# Nanobody design against a Chryseobacterium PepSY-like protein

Target sequence: MKYSITPINLNDMVNWNLISSRAIRKNIVGYITRHYPCVVVDSIEKTKTAYKINLLNDLKLIFTTNGSFVKSSF

Starting nanobody (VHH): QVQLQESGGGLVQPGGSLRLSCAASGTDSDLFAVGWYRQAPGKERELVASIIGDDTINYAESVEGRFTISRDNVKNTLYLQMNSLKPEDTAMYYCRDHLDDSWGQGTQVTVSS

The target was a putative beta-lactamase-inhibitor-like PepSY-like domain-containing protein from Chryseobacterium, possibly a single domain of it. The site combined a basic helix (target R22, R25 and K26, followed by V29, G30 and T33) with an N-terminal stretch that included target I5, L10 and D12.

All structures and binding effects were computed rather than measured. Numbering is sequential along each chain, not by an antibody scheme, and residues belong to the nanobody unless marked as the target's. Each mutant was built on and compared with the current lead, initially the starting design.

## The CDR loops across the site

The first mutant combined I52V, N58R, H98I and D101N. I52 had rested on target L10 and T33, N58 on target I5 and P7, and H98 on target L10, while D101 grazed target N17. Predicted binding with these mutations held, and the starting design was kept. V52 lost target T33, R58 met target T6 and hydrogen-bonded to the backbone of target P37, and D100 gained a backbone hydrogen bond to target N17. Gains and losses may have cancelled.

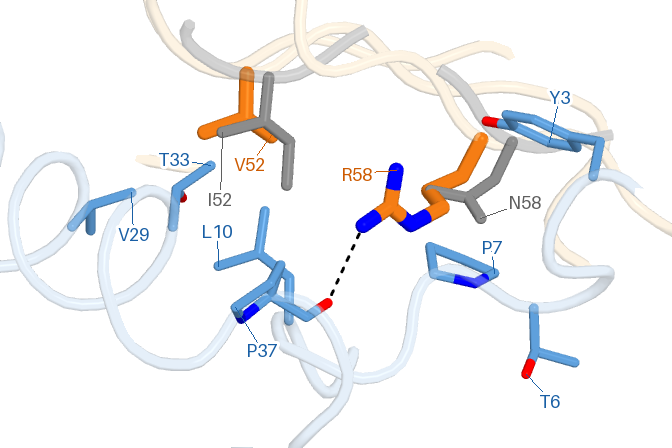
N58R and I52V near target T6, L10, T33 and P37, with old side chains gray, new ones orange and target residues blue. Here and below, any dashes link polar atoms that lie close in one sampled model; only those that persist from model to model count as bonds in the text.

Next came D28E, Y59W, R96S and D97F. D28 and D97 had held target R22 by a backbone hydrogen bond and a salt bridge respectively, R96 paired with target D12, and Y59 brushed target I5. The mutant's predicted binding fell far short of the current lead's. No reliable complex emerged, perhaps because two salt bridges were removed at once.

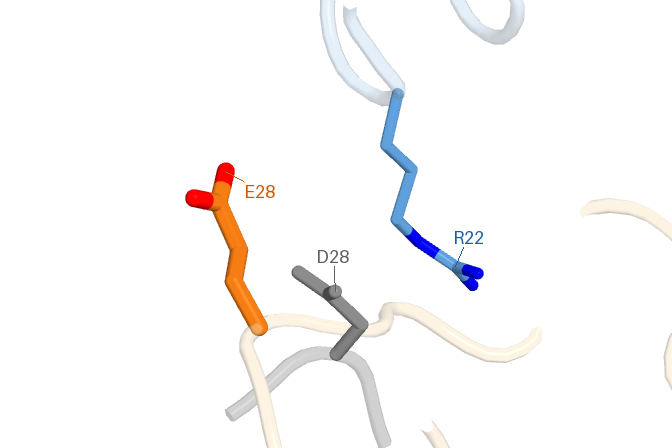
D28E beside target R22, drawn on the starting design's pose.

D30W and H98F replaced an aspartate salt-bridged to target R22 and K26 and a histidine lying on target L10. In simulations of the complex, this mutant was predicted to bind more favorably, and it became the current lead. W30 lay against target R22, A23 and K26 with a backbone hydrogen bond to the arginine, which framework V2 now also touched. F98 stayed on target L10. An indole can cover the aliphatic stems of basic side chains, and phenylalanine suits a leucine partner, so either mutation could have contributed.

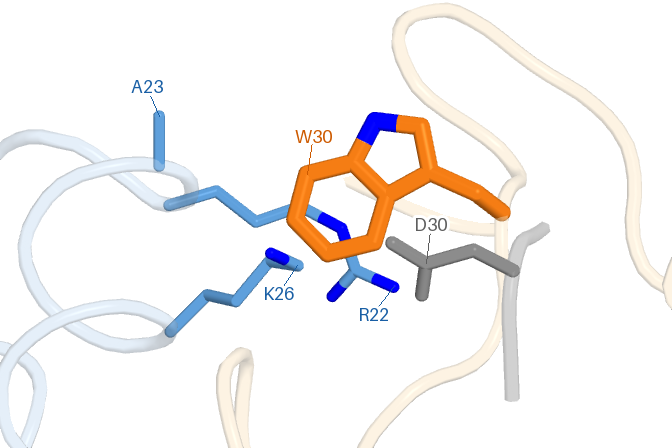
D30W with target R22, A23 and K26.

W30G, I52V, T56R and D100S were tried together. Besides W30's helix contacts, this involved I52 (now on target I8 and L10), T56 on target T33, and D100's salt bridges to target R22 and R25. The modelled interface was plausibly far less stable, with no dependable binding mode. Removing a ring and an acid from a basic site while adding a positive charge offered several possible causes.

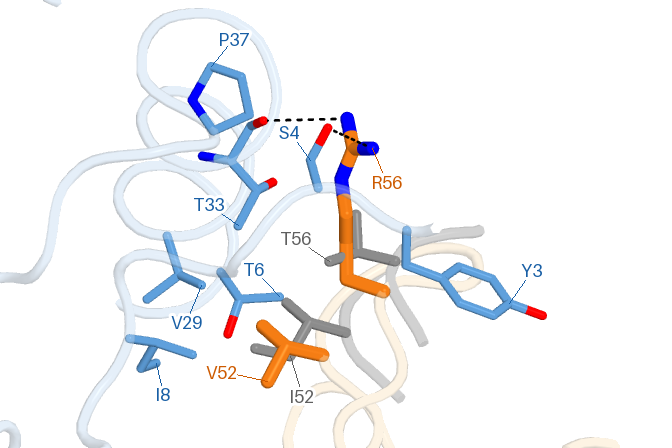
I52V and T56R with target T6, I8, V29 and T33.

T56D and L99M altered the contact with target T33 and a leucine nestled among target R22, R25, K26 and V29. Taken as a pair, they appeared to strongly disfavor predicted binding. The nanobody could not be placed with confidence. Flexible methionine may have filled the leucine's niche poorly, or aspartate may have suited the neutral threonine badly.

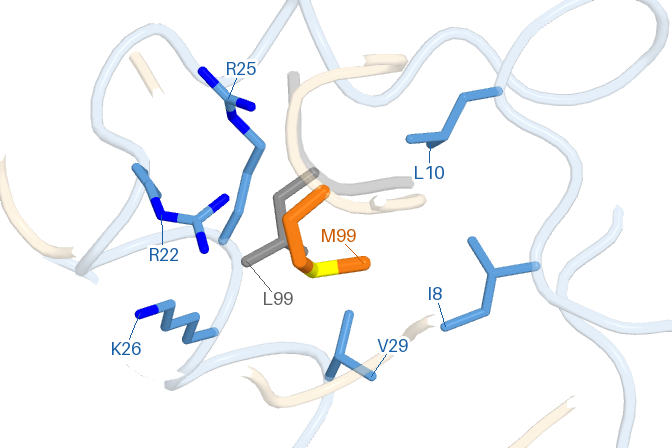
L99M among target R22, R25, K26 and V29.

Another mutant carried L31I, R96K, F98Y and L99I. L31 had skimmed target R22, R96 paired with target D12, F98 touched target L10, and L99 sat against the basic helix. Predicted binding worsened sharply, leaving no trustworthy geometry. Both mutants that replaced L99 had now fared badly, hinting that its exact shape mattered, although neither isolated it.

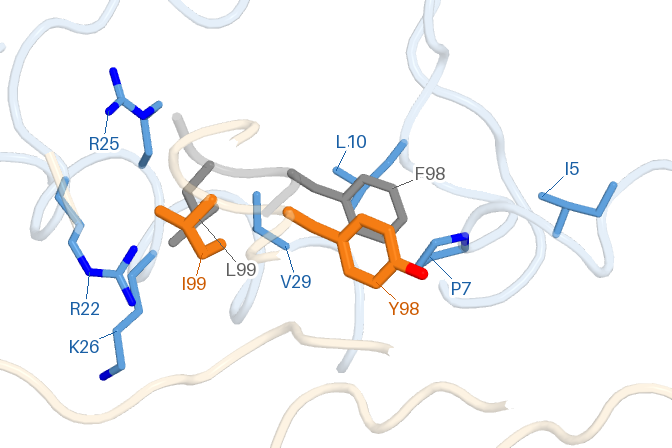
L99I and F98Y with target L10, R22, R25, K26 and V29.

S50D changed a CDR2 serine that had no persistent target contact. The mutant greatly underperformed the current lead in predicted binding, and its placement was uncertain. No lost contact explained this, but a carboxylate near the largely nonpolar target I5 to P7 segment may have been costly to desolvate.

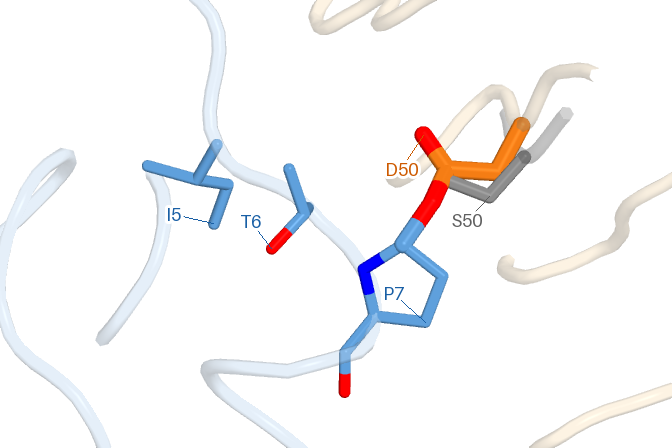
S50D near target I5, T6 and P7.

## CDR1 and the basic helix

W30A and F98V shrank the side chains lying on target R22, A23 and K26 and on target L10, respectively. In simulations, the mutant was predicted to bind less favorably than the current lead. A30 kept the backbone hydrogen bond but lost the packing, while V98 still reached target L10. The nanobody shifted, and D28 replaced V2 against target R22. The lost indole surface was a likely cause, though position 98 could have shared in it.

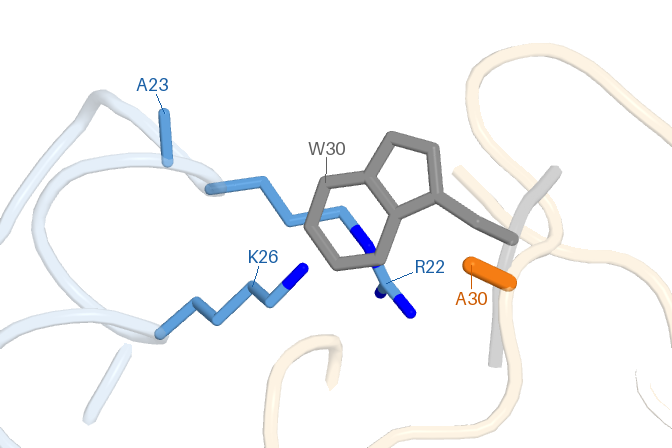
W30A with target R22, A23 and K26.

A33W enlarged an alanine that had only just reached target L10. The modelled interface was plausibly more stable, and this mutant became the current lead. W33 settled against target W16 and V29, probably filling a hydrophobic space that a methyl group had left empty.

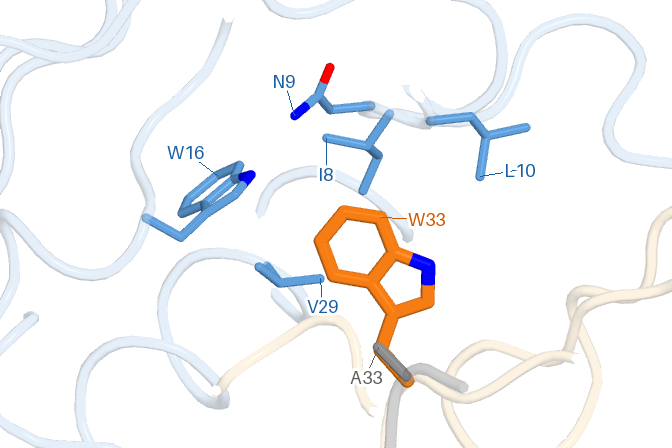
A33W with target I8, N9, L10, W16 and V29.

D28G, L31I, F32L and T56E followed. D28 had made a backbone hydrogen bond to target R22, which L31 grazed. F32 covered target K26, V29 and G30, and T56 met target T33. Taken together, the mutations appeared to strongly disfavor predicted binding, and gave no credible complex. A floppier CDR1 or the missing aromatic ring might have been responsible, as might another acid at position 56.

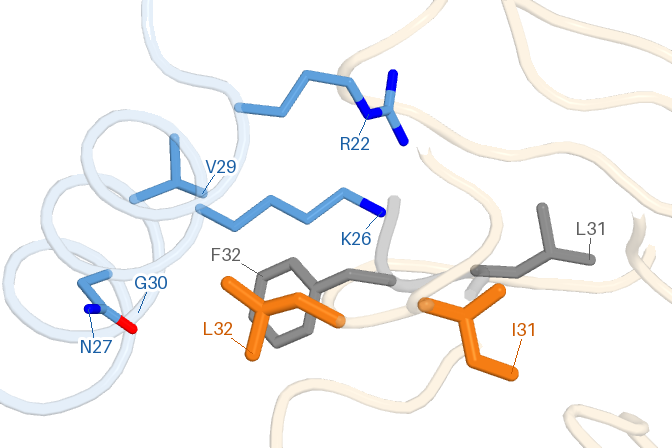
F32L and L31I with target R22, K26, V29 and G30.

F32Y, I52V, D55N and R96A were then combined. F32 had lain on the helix, I52 by now touched target T33, D55 brushed target K2, and R96 no longer had a steady partner. Predicted binding worsened greatly. Y32 kept the same neighbors, but V52 made only glancing contacts, and N55 and A96 made no lasting ones. Looser CDR2 packing may have contributed, though these small changes hardly explained so large a drop.

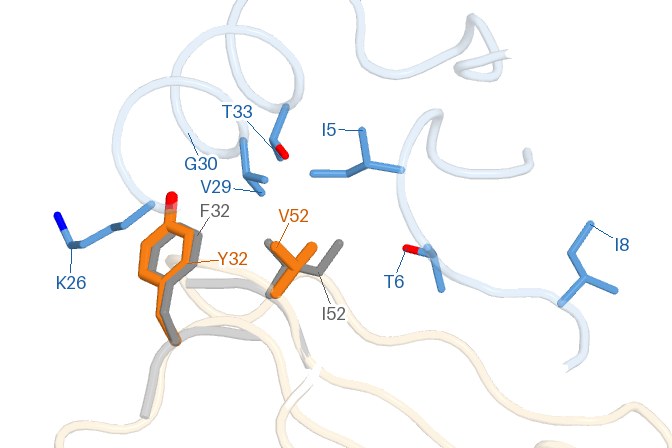
F32Y and I52V with target I5, K26, V29, G30 and T33.

F32Y alone added a hydroxyl to the ring covering target K26, V29 and G30. The mutant's predicted binding underperformed the current lead's. Y32 touched the same three residues, so the contacts gave no explanation. In this orientation the hydroxyl may have been partly buried without a partner.

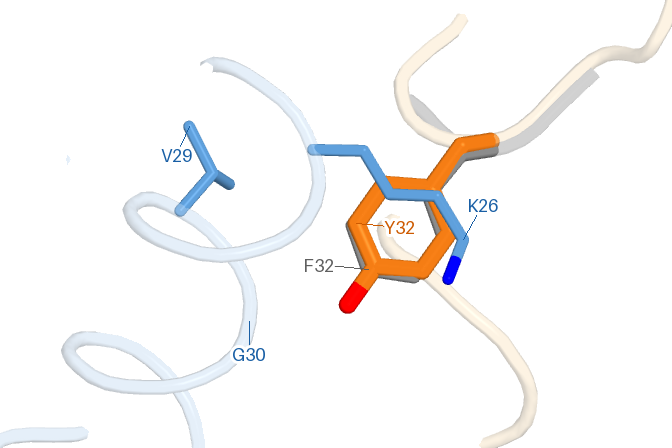
F32Y against target K26, V29 and G30.

## The target's N-terminal stretch and the adjoining helix face

S50L put a hydrophobic side chain in place of the serine, which still lacked a regular target contact. In simulations of the complex, the mutant's computed binding was less favorable than the current lead's. L50 did reach target T6, but its bulk may have fitted awkwardly with the nanobody seated as it was.

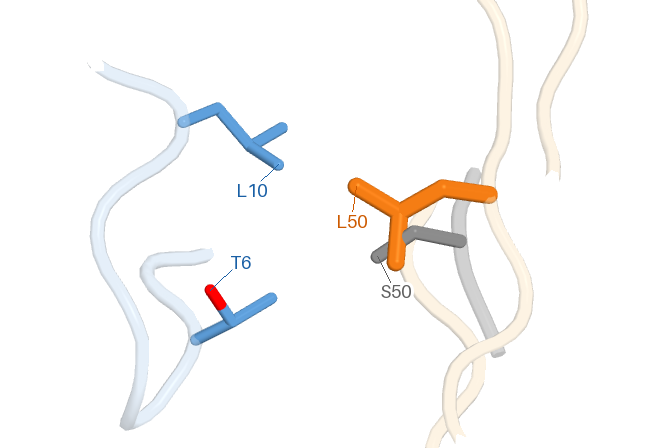
S50L with target T6 and L10.

L31D, F32Y, W33Y and D97S came as a set. L31 had skimmed target R22 and D97 salt-bridged it, while F32 lay on the helix and W33 on target W16 and V29. The modelled interface was plausibly much less stable, with no well-defined arrangement. A smaller ring at 33 and a lost salt bridge could have compounded the cost of F32Y.

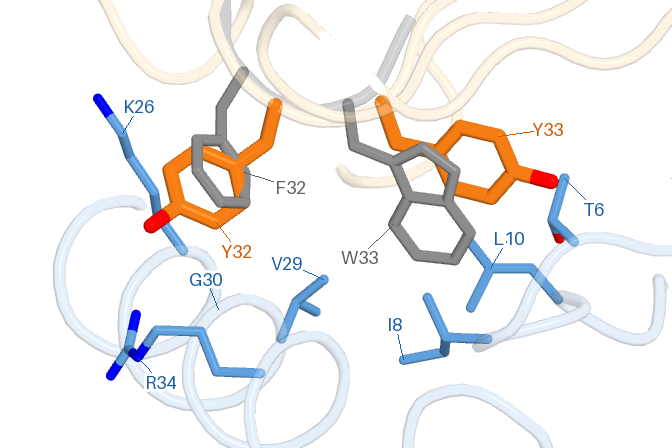
W33Y and F32Y with target I8, L10, K26, V29 and G30.

F32H exchanged the phenyl ring on target K26, V29 and G30 for an imidazole. Taken on its own, it appeared to strongly disfavor predicted binding, and no convincing complex formed. Along with F32Y, this suggested that the patch preferred a nonpolar ring, which could lie flat where glycine left the helix surface open.

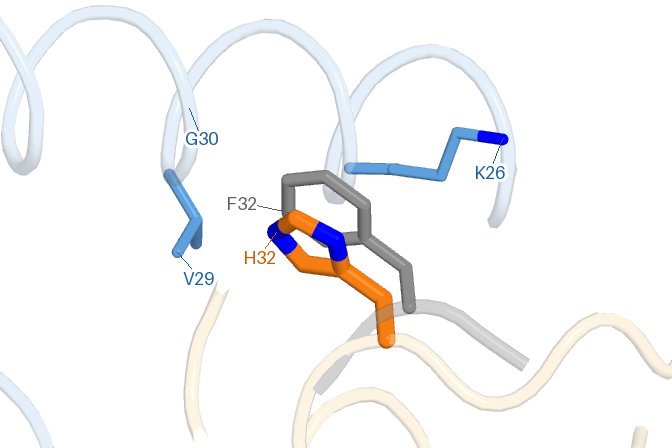
F32H with target K26, V29 and G30.

R96F replaced an arginine that had no stable target contact in the current lead. Predicted binding worsened. F96 found no partner either, and I52 lost its hold on target T33. The effect was probably indirect, perhaps through loop shape or a lost long-range attraction to target D12.

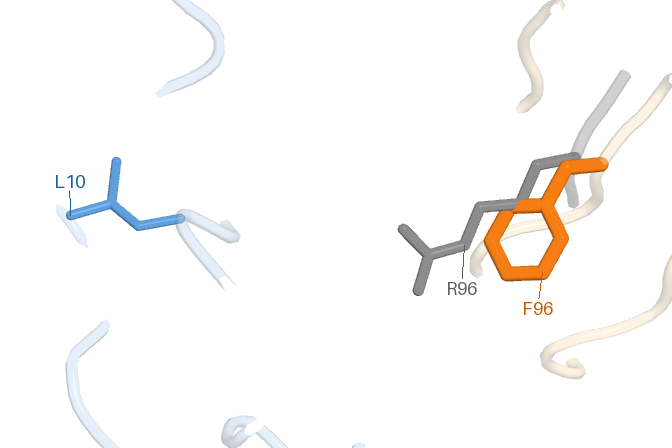
R96F near target L10.

F32Y, S50L, I52P and Y59K were made together. F32 had covered target K26, V29 and G30, and I52 touched target T33, while S50 and Y59 had no steady contacts. This mutant outperformed the current lead in predicted binding and replaced it.

The nanobody shifted on the target. Y32 kept target K26 and G30, L50 met target I5 and N9, and P52 lay on target T6, while K59 stayed unengaged. G53 gained a backbone hydrogen bond to target T33, and D55 a salt bridge to target K26. F32Y and S50L had each been unfavorable alone, so proline may have reshaped CDR2 to accommodate them, but no mutant isolated I52P or Y59K.

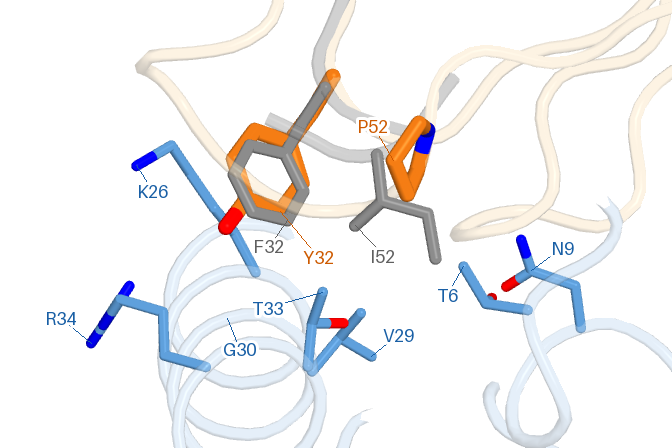
F32Y and I52P with target T6, N9, K26, G30 and T33.

## The whole interface

That mutant was the best design overall, with predicted binding far better than the start's. It carried D30W, F32Y, A33W, S50L, I52P, Y59K and H98F.

Final sequence: QVQLQESGGGLVQPGGSLRLSCAASGTDSWLYWVGWYRQAPGKERELVALIPGDDTINKAESVEGRFTISRDNVKNTLYLQMNSLKPEDTAMYYCRDFLDDSWGQGTQVTVSS

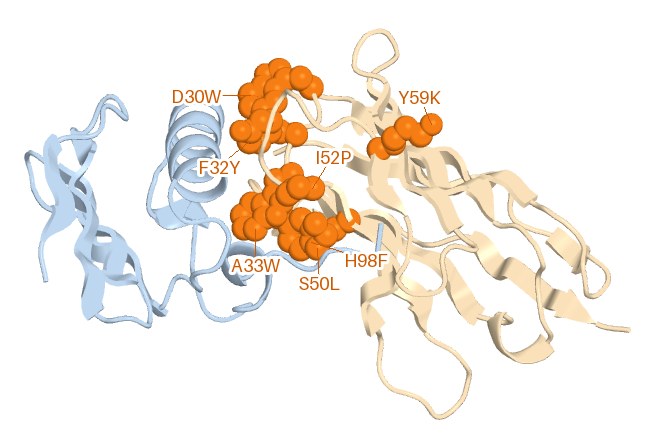
The final complex, with the target pale blue, the nanobody pale orange and side chains that differ from the start as orange spheres.

Against the basic helix, the predictions favored broad nonpolar surfaces flanked by acids. W30 covered target R22, A23 and K26, an aromatic ring at 32 lay over target G30, and L99 sat among target R22, R25, K26 and V29. Around them, D97 and D100 paired with target R22, D100 also with target R25, and D55 with target K26. Tryptophan at 33, reaching target W16 and V29, was the only gain traced to a single mutation.

Along the target's N-terminal stretch, the favored design used mostly hydrophobic side chains: L50 and framework L47 on target I5, P52 on target T6, and framework V63 on target Y3. R96 again paired with target D12.

The predictions argued against histidine at 32, aspartate at 50 and phenylalanine at 96. With less certainty, because the mutations came in groups, they also disfavored shrinking W30 or W33, replacing L99, charging position 56 and removing the CDR3 acids at 97 and 100. Tyrosine at 32 and leucine at 50 were favored only in combination with P52 and K59, so the predictions supported keeping those four as a set.